Mutations in a nanobody designed against a Priestia megaterium thioredoxin family protein

The binder covered a surface formed by a strand, a neighbouring loop and an acid-rich helix of the target, a thioredoxin family protein from Priestia megaterium. All structures and changes in binding described here came from computation rather than experiment.

Target sequence: MINITVFTQNNCRNCAPVKLYLNDITPTLENVEFKYVNLDEVLPEVKESYKAKHRLMAAPTILFFRNEHEMARTSGITAIDDFLDCLEYARNAK

Starting nanobody sequence: QVQLQESGGGLVQPGGSLRLSCAASGTFFPVSRMGWYRQAPGKERELVASIRYRRPPEYAESVEGRFTISRDNVKNTLYLQMNSLKPEDTAMYYCRDDNYGSWGQGTQVTVSS

Residues were numbered sequentially along each chain, not by an antibody scheme. Initially, the binder's CDR3 loop lay along target strand residues Arg73 to Ser75, CDR1 reached both strand and helix, and CDR2 arginines faced the helix's Asp82, Asp85 and Glu88. Each candidate was made from, and compared with, the best design so far, termed the template.

1. Arg55Asn replaced a binder CDR2 residue that formed a salt bridge with target Asp85. Predicted binding was worse than that of the template, which was retained. Asn55 made no stable contact, probably because a shorter, neutral side chain could neither reach nor complement the carboxylate.

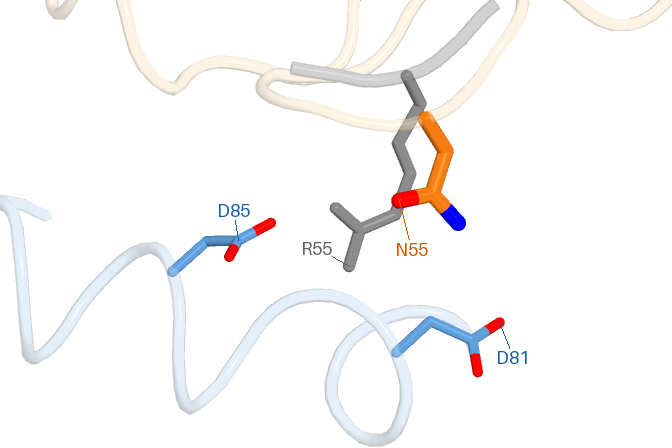
Arg55Asn near target Asp81 and Asp85, with the old side chain gray, the new one orange and target residues blue, as in all close-ups. The close-ups each come from a single predicted structure, whose polar contacts are dashed; the text goes by what most predictions agree on, which may be fewer bonds.

2. Asn99Gly removed a CDR3 side chain that lay against target Arg73 and Thr74; the residue also hydrogen-bonded to the Arg73 backbone and Ser75. The mutation gave a better predicted binder, which became the template. Gly99 only grazed the strand, but the pose shifted: binder Phe29 settled onto target Glu70, Met71 and Ala72, while binder Tyr53 left target Asp85. Glycine's smallness and flexibility may have permitted a better overall fit.

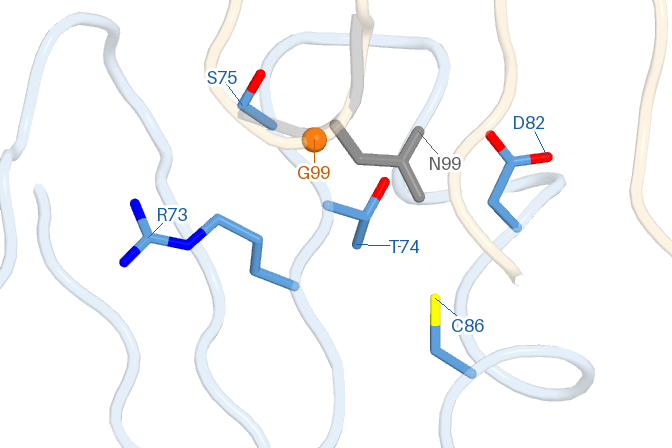
Asn99Gly with target Arg73, Thr74, Ser75, Asp82 and Cys86.

3. Tyr100Thr replaced a CDR3 ring that rested on target Met57 and Arg73. Predicted binding deteriorated sharply, and the mutation was discarded. Thr100 contacted only Arg73, and binder Asp98 lost its backbone pairing with target Ser75 and its hydrogen bond to Thr78. The ring had probably helped hold CDR3 against the strand.

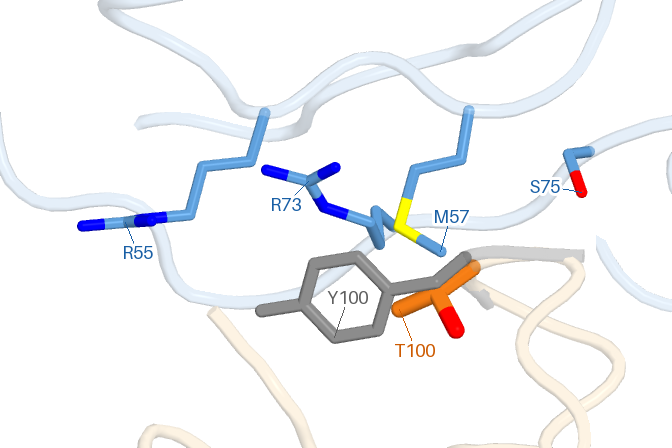
Tyr100Thr with target Arg55, Met57, Arg73 and Ser75.

4. Phe29Thr, Val31Thr, Tyr53Leu and Ser102Gly were combined. In the template, Phe29 covered target Glu70 to Arg73, Val31 met Ala72, Asp85, Cys86 and Tyr89, Tyr53 lay on Tyr89, and Ser102 brushed Met57. The candidate was predicted to perform far worse and was dropped. No reliable pose emerged. Reduced nonpolar packing was a plausible cause, but no single mutation could be blamed.

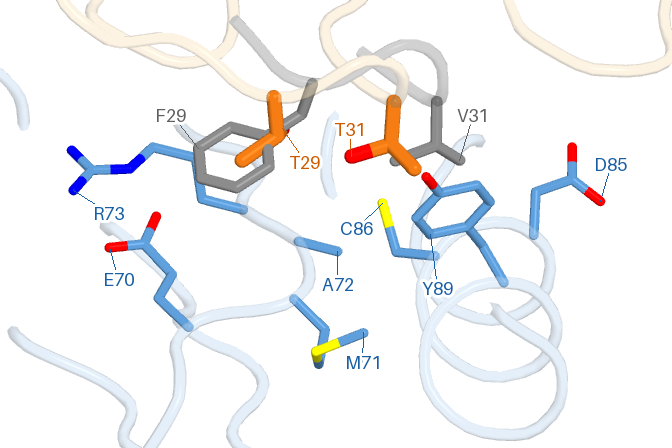
Phe29Thr and Val31Thr with target Glu70 to Arg73, Asp85, Cys86 and Tyr89.

5. Pro30Met altered a CDR1 residue in contact with target Tyr89. Predicted binding was on par with that of the template, so proline stayed. Met30 also met Tyr89, while binder Phe28 replaced Phe29 on target Glu70 to Ala72. One set of nonpolar contacts had apparently been traded for an equivalent one.

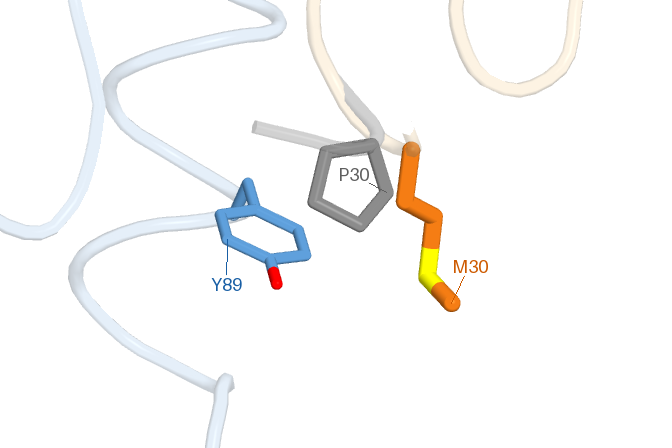
Pro30Met with target Tyr89.

6. Ser102Ala removed a hydroxyl from a CDR3 residue that barely reached target Met57. The result was a better predicted binder and the new template. Ala102 packed against Met57, suggesting that a methyl group suited the nonpolar methionine better than a polar side chain did.

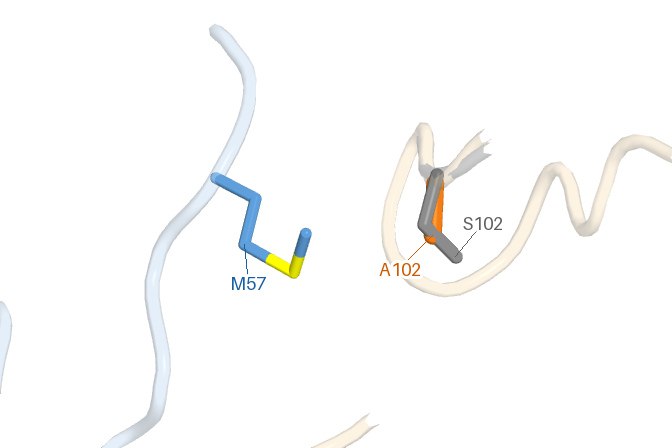
Ser102Ala with target Met57.

7. Ser32Val, Arg52Pro, Tyr53His and Gly99Val were introduced together. Ser32 and Gly99 had lightly touched the target strand, Tyr53 had rested on target Tyr89, and Arg52 had bonded to the target's Asp81 backbone and formed salt bridges with Asp82 and Asp85. Predicted binding deteriorated greatly, leaving the template unchanged. The complex could not be modelled confidently. Lost charge pairing or crowding at the strand may have contributed, although the effects were inseparable.

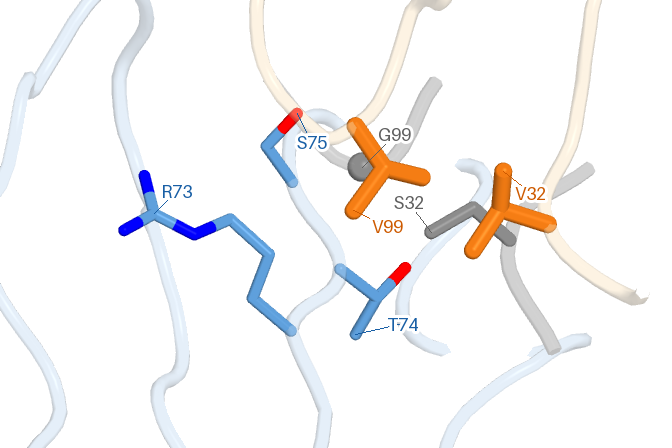
Gly99Val and Ser32Val with target Arg73, Thr74 and Ser75.

8. Gly26Phe, Val31Ala, Asp98Glu and Tyr100Phe were combined. Gly26 had no lasting contact, and Val31 met target Ala72, Asp85, Cys86 and Tyr89. Asp98 hydrogen-bonded to target Ser75 and Thr78 but sat near the like-charged Asp82, while Tyr100 hydrogen-bonded to target Arg55 and covered Met57 and Arg73. The candidate was predicted to perform better, and all four mutations were carried forward. Phe26 grazed target Arg55, Ala31 kept Cys86 and Tyr89, and Phe100 lay against Arg55 and Arg73. Glu98 preserved the hydrogen bonds and packed against Thr78, no longer close to Asp82. Binder Val2 and Tyr53 gained packing with target Arg55 and Asp85, respectively, and binder Ser32 bonded to the target Arg73 backbone. Eased repulsion and added packing may both have helped, but this candidate alone could not apportion credit.

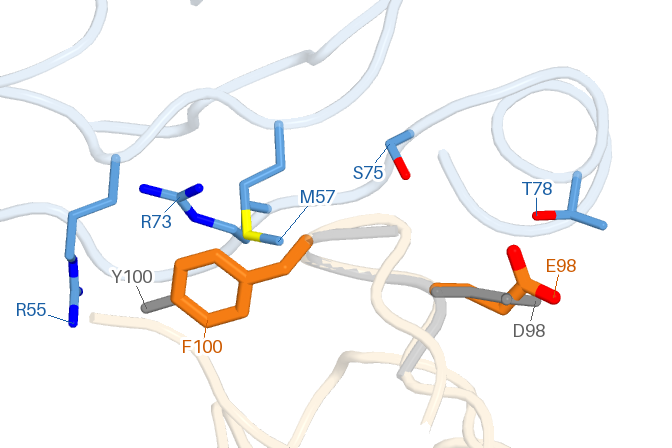
Tyr100Phe and Asp98Glu with target Arg55, Met57, Arg73, Ser75 and Thr78.

9. Ala31Phe, Arg33Asn, Glu98Gln and Gly99Asn were made together. Ala31 had contacted target Cys86 and Tyr89, Arg33 had paired with Asp82, Glu98 had bonded to Ser75 and Thr78, and Gly99 had skimmed the strand. Predicted binding was far worse than that of the template, which was kept. The binder adopted a different pose, with Phe31 on target Pro17 and Leu20, Asn99 faintly touching Tyr21, Ile80 and Asp81, and Asn33 and Gln98 without stable partners. Added bulk and lost charge pairing may jointly have disfavored the original site.

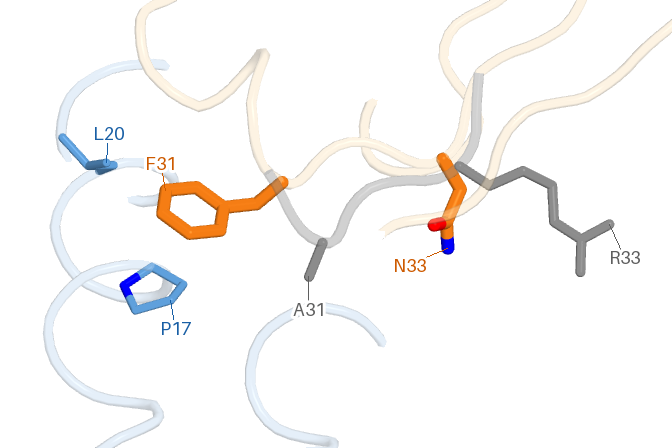
Ala31Phe and Arg33Asn with target Pro17 and Leu20, the template superposed on the candidate's pose.

10. Arg52Asn, Gly99His, Gly101Met and Ala102Pro were combined. Arg52 had engaged target Asp81, Asp82 and Asp85, Gly99 lay by the strand, the Gly101 backbone bonded to target Ser75, and Ala102 now only brushed Met57. The candidate was a much poorer predicted binder and was set aside. It had no dependable pose. Enlarging the glycines could have obstructed the strand and removing arginine could have released the helix, but neither effect was isolated.

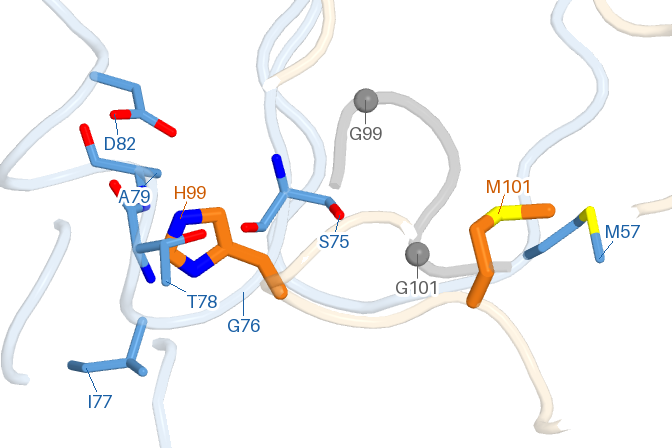
Gly99His and Gly101Met, superposed on the template's pose, with target Met57, Ser75 to Ala79 and Asp82.

11. Tyr53Ser removed a CDR2 ring that lay across target Asp85 and Tyr89. Predicted binding deteriorated markedly, and tyrosine was retained. Ser53 had no persistent contact, and binder Ser32, Glu98 and Phe100 lost interactions with target Arg73, Thr78 and Arg55, respectively. Serine was probably too small to brace the binder against the helix.

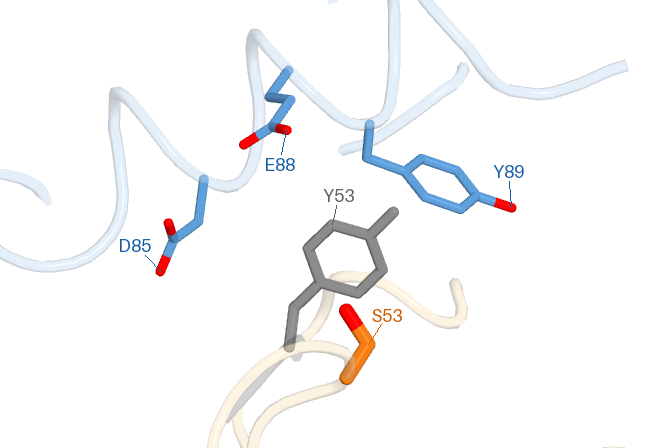
Tyr53Ser with target Asp85, Glu88 and Tyr89.

12. Arg54His replaced the CDR2 partner in a salt bridge with target Glu88. The candidate was predicted to perform on a par with the template and was not adopted. His54 made no stable contact, so the bridge apparently contributed little, perhaps because exposure to solvent weakened it.

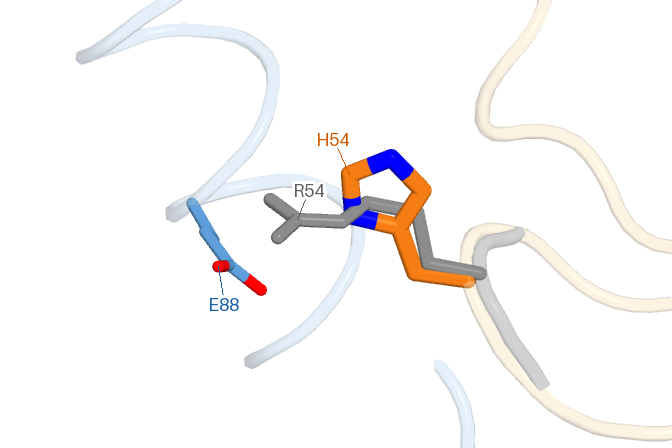
Arg54His with target Glu88.

13. Phe100Leu changed the CDR3 residue lying against target Arg55 and Arg73. Predicted binding was far worse than that of the template, and phenylalanine stayed. Leu100 retained only Arg73. Although binder Gly99 gained a hydrogen bond to target Ser75, Glu98 lost its backbone pairing there and its bond to Thr78, and binder Ser32 released target Arg73. As with threonine, a branched side chain seemed unable to replace a flat ring beside the arginines.

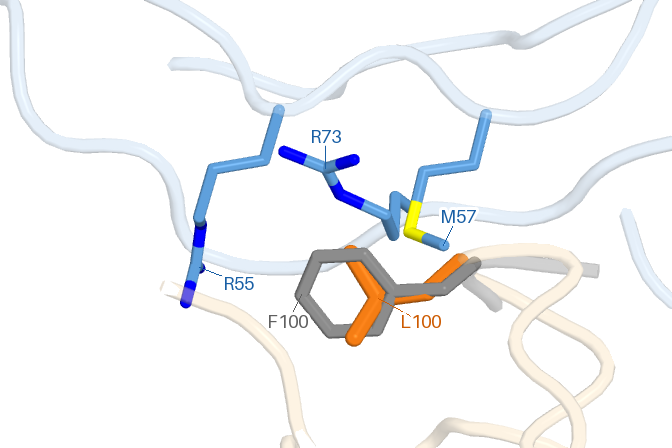
Phe100Leu with target Arg55, Met57 and Arg73.

14. Arg33Tyr replaced a CDR1 residue that both packed against target Asp82 and formed a salt bridge with it. The mutation gave a much poorer predicted binder and was discarded. Tyr33 preserved the packing but not the bridge, and binder Ser32 lost its bond to the target Arg73 backbone. Positive charge, beyond mere bulk, appeared important here.

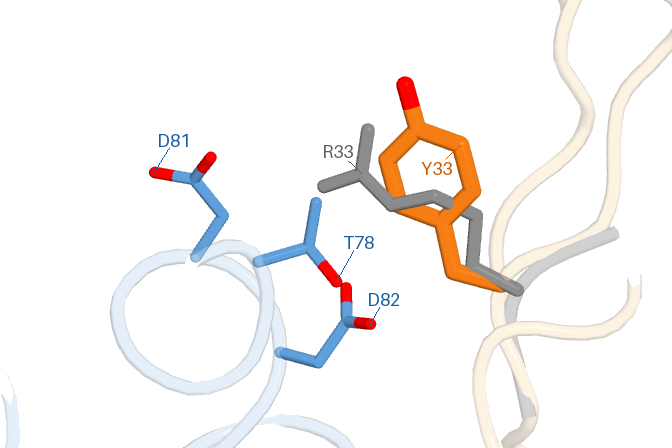
Arg33Tyr with target Thr78, Asp81 and Asp82.

15. Tyr53Ile revisited the CDR2 ring resting on target Asp85 and Tyr89. Predicted binding deteriorated, and the template stood. Ile53 contacted both residues and also Cys86, while binder Arg54 lost its seemingly dispensable bridge to target Glu88. The contacts did not readily explain the decline; isoleucine may have mimicked the ring's packing only partly, though better than serine.

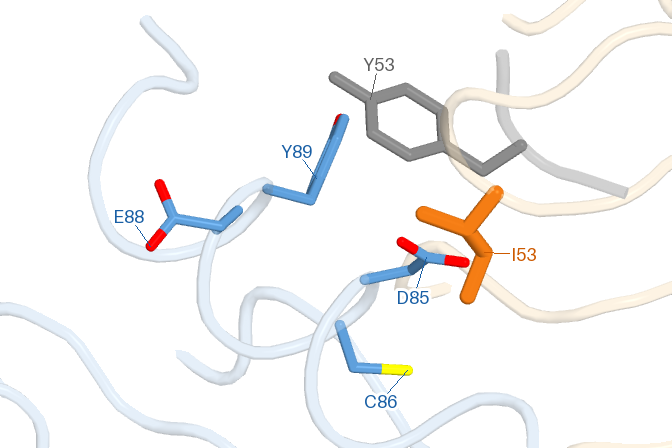
Tyr53Ile with target Asp85, Cys86, Glu88 and Tyr89.

16. Phe26Gly restored the starting residue at a CDR1 position that only grazed target Arg55. The candidate was predicted to perform far worse, so Phe26 was kept. The Gly26 backbone bonded to target Arg55, but binder Val2 lost its packing there. Binder Phe29 left target Glu70 and Met71, despite gains elsewhere such as binder Phe28 reaching Glu70. Phe26 probably acted indirectly, by positioning CDR1 and the amino terminus.

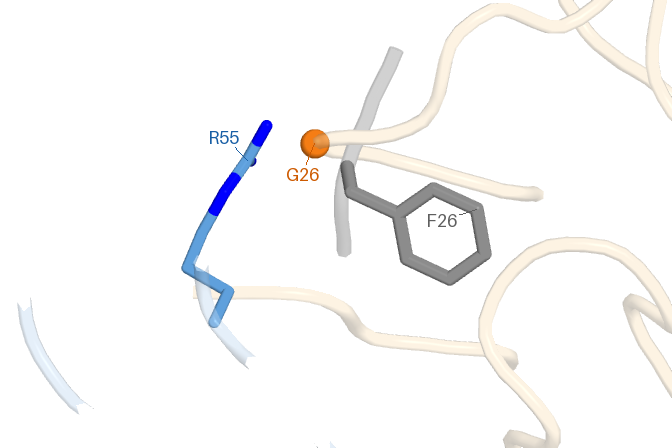
Phe26Gly with target Arg55.

The best design was candidate 8, carrying Gly26Phe, Val31Ala, Asp98Glu, Asn99Gly, Tyr100Phe and Ser102Ala. It had a confidently modelled interface and was predicted to bind far better than the starting nanobody.

Final sequence: QVQLQESGGGLVQPGGSLRLSCAASFTFFPASRMGWYRQAPGKERELVASIRYRRPPEYAESVEGRFTISRDNVKNTLYLQMNSLKPEDTAMYYCRDEGFGAWGQGTQVTVSS

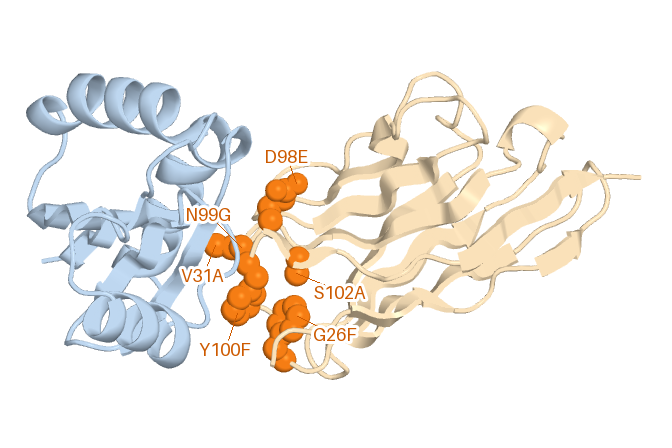
The final complex, with the target pale blue, the binder pale orange and side chains differing from the start as orange spheres.

Along the target's acidic helix, the predictions favored arginine at binder position 33, facing Asp82, and at 55, facing Asp85, with tyrosine at 53 against Asp85 and Tyr89. Binder Arg52 engaged the same acids but was never changed alone, whereas positions 30 and 54 tolerated the replacements tried. Along the strand and loop, they favored an aromatic ring at 100 beside target Arg55 and Arg73, glycine at 99, alanine at 102 and a supporting phenylalanine at 26. Binder Phe29, Ala31, Glu98 and Gly101 also lay in the interface, although their individual contributions were unresolved. The predictions argued against neutralizing binder Arg33 or Arg55, removing the rings at 26, 53 or 100, and, less certainly, enlarging the CDR3 glycines.